The target is the CipC protein from Mucorineae.

Target sequence: MGLFDKFSEQHGEVQNTAHEHKGHLSHELIAGAASFEAIKAYNKHCEENGKPVDHGTAKALLAGFAGMALDKLIETKGLDFIDKQKAKRHAEDEVKQYYEEEH

Starting minibinder sequence: SLEERIKELKELYEKAINGSYEQRIIFSNRAQDLFGGEDMSERMRKVFEKYSKIKPDNPEFIKSYYDDILKALQ

Every structure and binding effect described here is predicted by computation, and none has been measured.

## Round 1: Q32E

What does Q32E, in the binder's second helix, do to the starting design?

Prediction: The modelled interface deteriorates sharply. The original glutamine rests against target K88, so a negative charge might seem a natural partner, yet the variant has no reliable binding pose to examine. The starting sequence remains the working design.

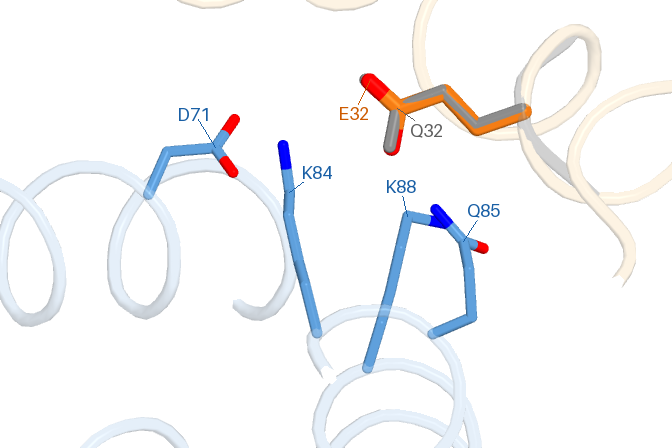
Q32E laid onto the earlier pose, with the old side chain gray, the new one orange, and target D71, K84, Q85 and K88 blue. The close-ups each come from a single predicted structure, whose polar contacts are dashed; only those that persist from model to model count as bonds in the text.

## Round 2: Q32R

How does the opposite charge, Q32R, fare?

Prediction: It is expected to hurt, and the edit is dropped. The variant cannot be placed on the target with confidence. Arginine could repel target K88, but since both charges lose, the broader inference is that a neutral side chain suits this spot.

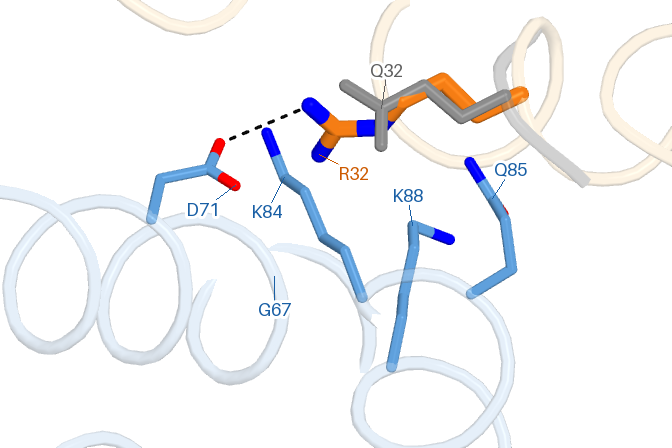
Q32R with target G67, D71, K84, Q85 and K88.

## Round 3: I25T

What happens when I25T puts a hydroxyl group earlier in the same helix?

Prediction: This is a much poorer predicted binder, so isoleucine stays. Binder I25 sits on a nonpolar patch formed by target L61, G64, F65 and M68. Threonine yields no dependable pose, perhaps because burying a hydroxyl without a hydrogen-bond partner is costly.

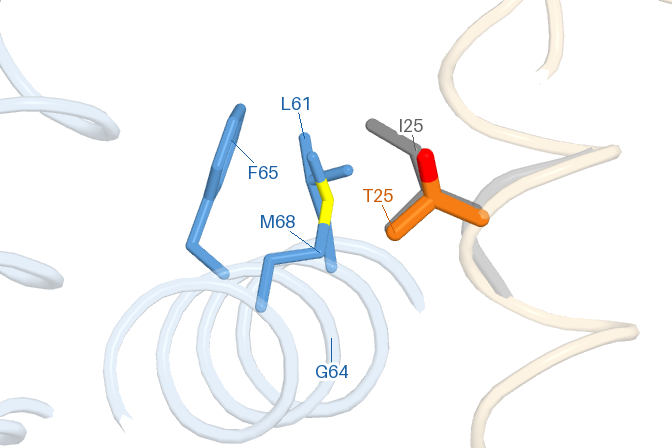
I25T laid onto the earlier pose, with target L61, G64, F65 and M68.

## Round 4: I26K and G36D

What comes of adding two charges to the second helix with I26K and G36D?

Prediction: The pair is predicted to weaken binding greatly, and neither edit is kept. Binder I26 lies against target A60 and L61, while binder G36 just grazes target Q85. The variant's placement is uncertain. Lysine seems ill suited to that nonpolar surface, but either edit could be responsible.

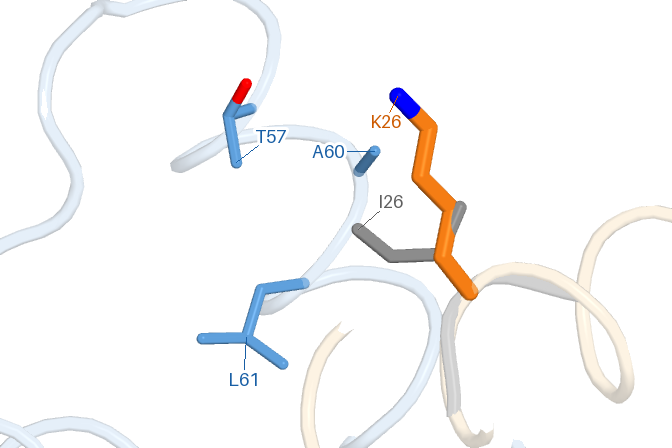
I26K laid onto the earlier pose, with target T57, A60 and L61.

## Round 5: K55E

Does reversing a charge in a binder loop, K55E, matter?

Prediction: The modelled interface improves greatly, and K55E enters the working design. The lysine has no consistent target contact, and the glutamate only brushes target M68. Elsewhere, binder Y21 takes over from binder I25 in touching target F65. These small shifts do not readily explain so large a gain.

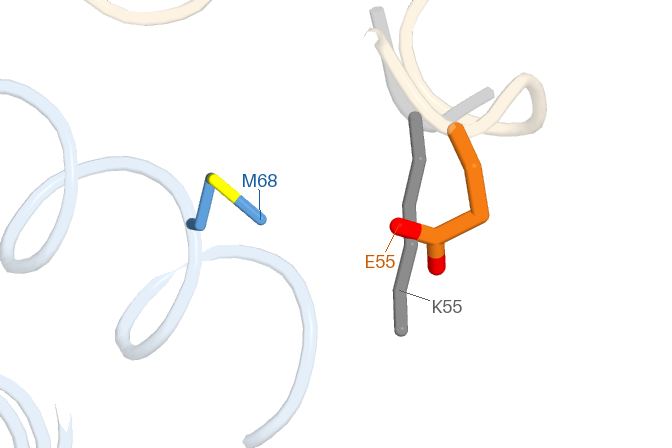
K55E with target M68.

## Round 6: Q32R

With K55E in place, how does Q32R behave?

Prediction: It is expected to hurt badly, and glutamine is retained. Binder Q32 still leans on target K88 in the working design, and arginine again leaves no trustworthy pose. The preference for glutamine over arginine thus holds with either charge at binder position 55.

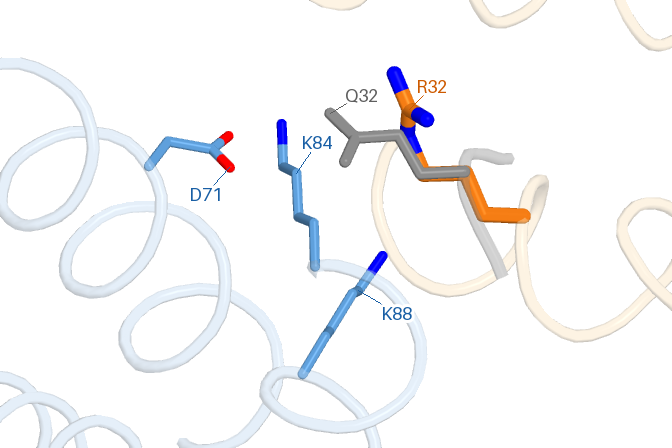
Q32R with target D71, K84 and K88.

## Round 7: I25A

What if I25A trims the binder's side chain to a methyl group?

Prediction: Predicted binding weakens substantially, so the edit is discarded. Isoleucine reaches target L61, G64 and M68, whereas the alanine variant finds no convincing placement. Alanine is nonpolar but probably too short to cover this patch.

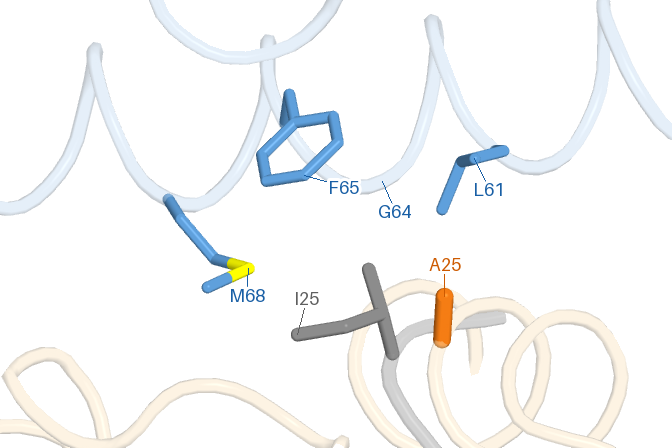
I25A with target L61, G64, F65 and M68.

## Round 8: I25V

What if I25V trims that side chain by a single carbon?

Prediction: The result is a far better predicted binder and becomes the working design. Valine touches target L61, G64 and M68 just as isoleucine does, so the contacts alone do not explain the gain. It may fit more comfortably while keeping the branched, fully nonpolar side chain that neither alanine nor threonine offers.

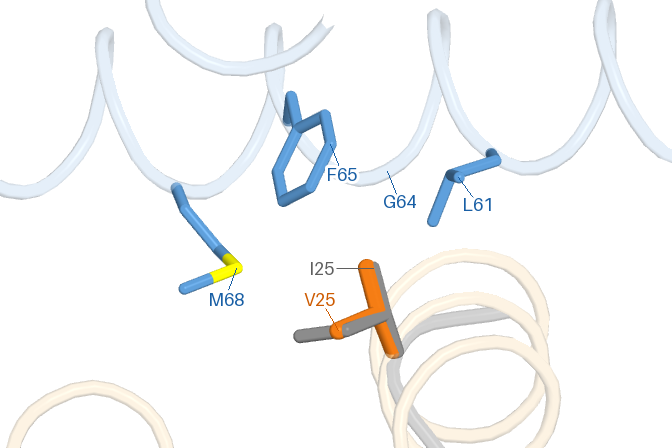
I25V with target L61, G64, F65 and M68.

## Round 9: I26R and E38I

How do I26R in the second helix and E38I in the following loop work together?

Prediction: The modelled interface deteriorates severely, and both edits are set aside. Beforehand, binder I26 meets target A60 and L61, and the backbone of binder E38 hydrogen-bonds to target Q85. Afterward, no pose is reliable. As in round 4, a charge at position 26 is a plausible cause, but it is never tested alone.

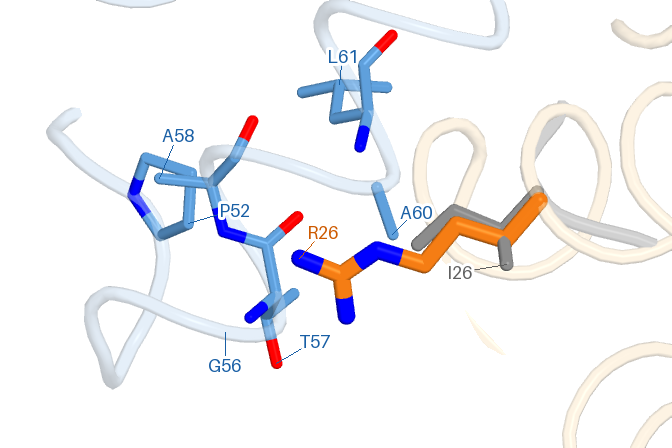
I26R laid onto the earlier pose, with target residues including P52, T57, A60 and L61.

## Round 10: N29D

What does N29D, an amide-to-acid swap in the middle of the second helix, do?

Prediction: It is predicted to weaken binding markedly, so asparagine stays. Binder N29 sits against target G64 and hydrogen-bonds to target K88 and E92. Aspartate keeps the G64 contact and a backbone hydrogen bond to K88, and forms a salt bridge with that lysine. However, it also puts negative charge beside E92 and cannot donate a hydrogen bond to it, which likely outweighs the new attraction.

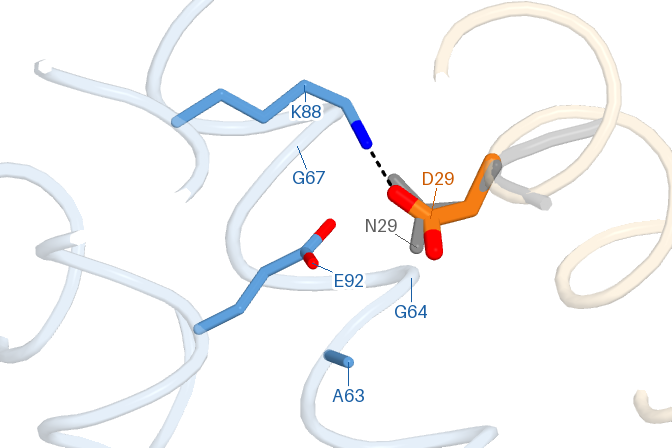
N29D with target A63, G64, G67, K88 and E92.

## Round 11: V25N

How does the binder respond to an amide at position 25, through V25N?

Prediction: It becomes a much poorer predicted binder, and valine is kept. Valine's contacts with target L61, G64 and M68 give way to an uncertain pose. Together with I25T, this suggests that the patch tolerates polar groups poorly, even at roughly valine's size.

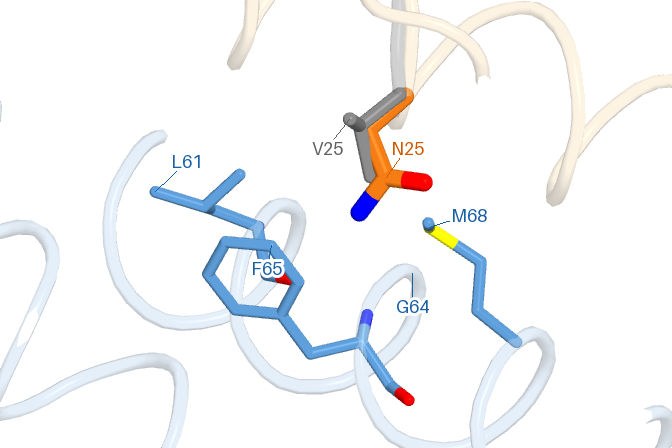
V25N laid onto the earlier pose, with target L61, G64, F65 and M68.

## Round 12: E22A

What is the effect of E22A, near the start of the second helix?

Prediction: The edit is expected to hurt a great deal and is not carried forward. Binder E22 hydrogen-bonds to target H45 and lies along target H45, P52 and L61. Alanine retains only the L61 contact, and binder Q32 also loses a hydrogen bond to target K84. Glutamate appears to contribute both its reach and its polar tip.

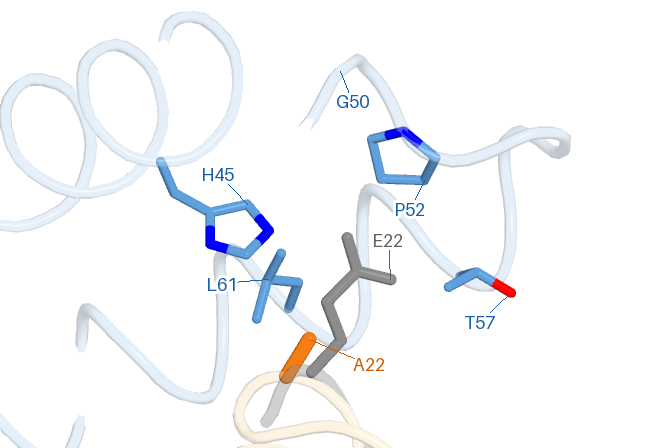
E22A with target H45, G50, P52, T57 and L61.

## Round 13: D33Q

What follows when D33Q replaces an acid in the second helix with a longer, neutral amide?

Prediction: The modelled interface deteriorates, leaving the working design unchanged. Binder D33 forms a salt bridge with target K88 but sits near the like charge of target E92. Glutamine hydrogen-bonds to E92 and gives up K88. Binder N29 loses its hydrogen bonds to K88 too, while binder Q32 switches its bond from target K84 to K88. This rearrangement seems to cost more than easing the repulsion gains.

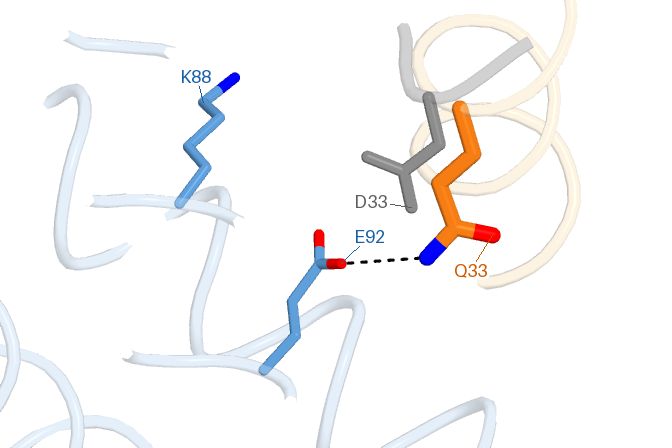
D33Q with target K88 and E92.

## Round 14: N29Y

How does an aromatic ring, introduced by N29Y, affect the design?

Prediction: Binding is predicted to weaken sharply, and the edit is dropped. Binder N29 links target K88 and E92 while nestling against target G64, but the tyrosine variant has no credible pose. Glycine lets a neighboring helix approach closely, which may leave too little room for a ring.

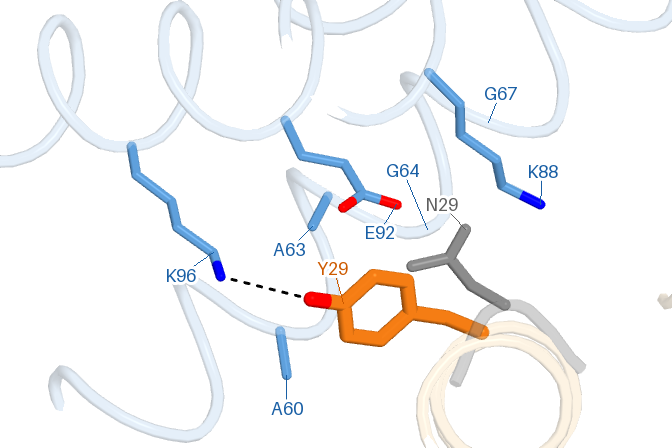
N29Y with target residues including A63, G64, G67, K88 and E92.

## Round 15: E22S and N29W

What happens when E22S shrinks one binder side chain and N29W enlarges another?

Prediction: Together they make a far poorer predicted binder, and neither is adopted. In the working design, E22 bonds to target H45 and N29 to target K88 and E92, whereas the variant cannot be positioned reliably. Rounds 12 and 14 give reason to suspect both edits, though their shares cannot be separated.

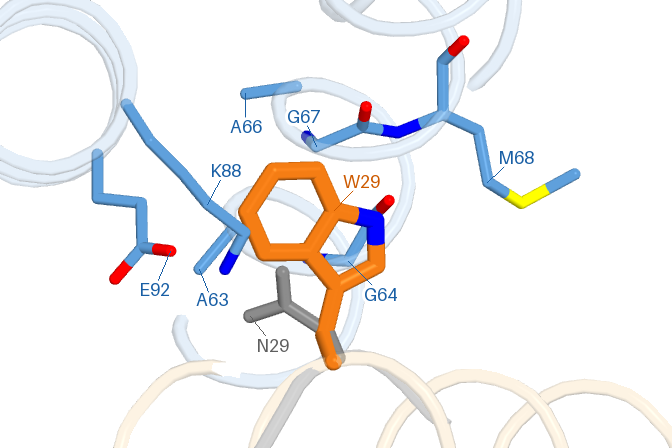
N29W laid onto the earlier pose, with target residues including G64, G67, M68, K88 and E92.

## Round 16: Y21L

What does Y21L, trading a ring for a branched chain early in the second helix, bring?

Prediction: The modelled interface deteriorates heavily, so tyrosine remains. Binder Y21 rests on target F65, while leucine makes no lasting target contact. The hydrogen bond from binder Q32 to target K84 disappears as well. Being nonpolar is apparently not enough here, and the ring's reach or flat face probably matters.

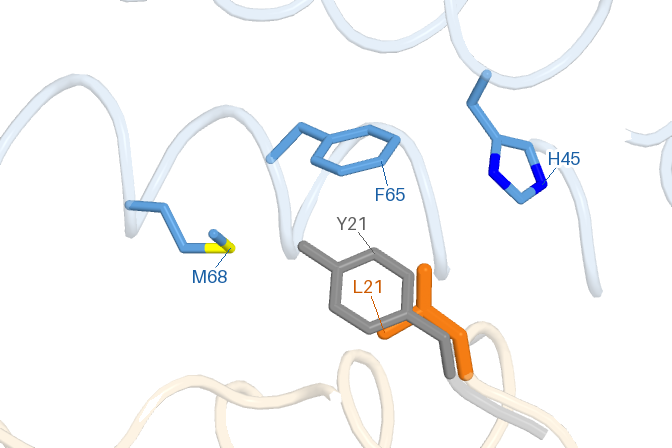
Y21L with target H45, F65 and M68.

## Round 17: N29R and G37Y

How does N29R fare alongside the loop edit G37Y?

Prediction: The combination is expected to hurt considerably and is discarded. Binder N29 bridges target K88 and E92, and binder G37 lightly touches target Q85. With both replaced, the pose is unresolved. Arginine may crowd the site or repel K88, and tyrosine may restrict the loop, but neither effect is isolated.

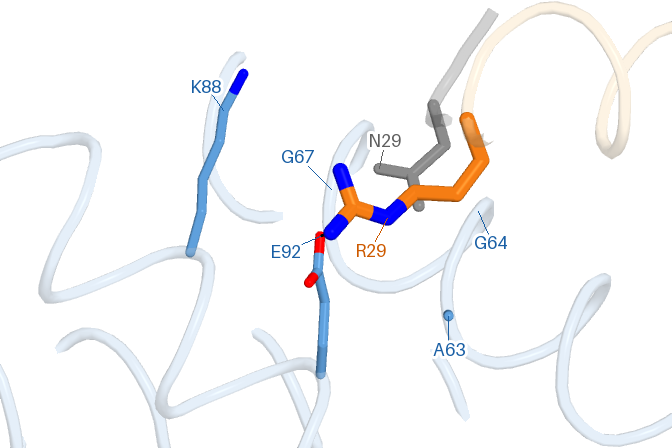
N29R with target A63, G64, G67, K88 and E92.

## Round 18: D33N and I54L

What do D33N in the second helix and I54L in a loop do together?

Prediction: They are predicted to strengthen binding, and both join the working design. Binder D33 pairs with target K88 at the price of sitting near target E92, whereas asparagine hydrogen-bonds to each. The gain comes even though binder N29 loses its backbone bond to K88 and binder Q32 its bond to target K84. Neither side chain at binder position 54 steadily touches the target, so D33N has the clearer chemical rationale, but the credit belongs to the pair.

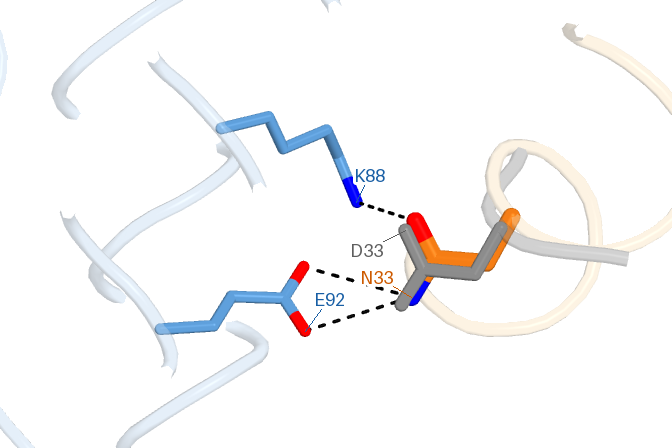
D33N with target K88 and E92.

## What CipC wants from a binder

The best design overall carries I25V, D33N, I54L and K55E, and is a far better predicted binder than the start, with a confidently modelled interface.

Final sequence: SLEERIKELKELYEKAINGSYEQRVIFSNRAQNLFGGEDMSERMRKVFEKYSKLEPDNPEFIKSYYDDILKALQ

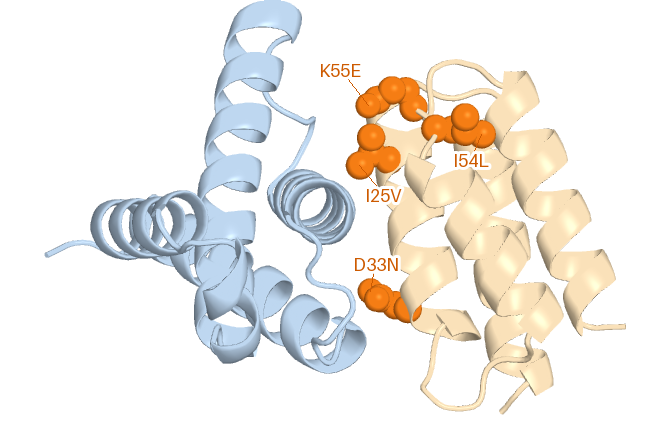
The final complex, with the target pale blue, the binder pale orange, and side chains that differ from the start as orange spheres.

The predictions favor a binder helix that matches two kinds of target surface. On the nonpolar one, binder Y21 meets target F65, binder V25 covers target L61, G64, F65 and M68, and binder I26 lies against target A60 and L61. Tyrosine is preferred to leucine at 21, and valine to isoleucine, alanine or the polar residues tried at 25. Positive charge at 26 looks risky, though the evidence comes from paired edits. Beside this patch, binder E22 supplies a long side chain that hydrogen-bonds to target H45.

On the charged surface, where target K88 and E92 sit close together, the predictions favor neutral amides. Binder N29 and N33 can each accept a hydrogen bond from the lysine and donate one to the glutamate, while binder Q32 rests on K88 and bonds to target D71. They disfavor an acid or a bulky ring at 29, either charge at 32, and the longer glutamine at 33.

Farther along, the backbone of binder G36 bonds to target Q85, and binder S52 touches target D71, though neither position is tested alone. Glutamate at binder position 55 is strongly favored over lysine despite scant contact. Overall, the predictions favor a well-fitted nonpolar face against the target's L61 to M68 stretch, and amides that can satisfy its opposite charges at once.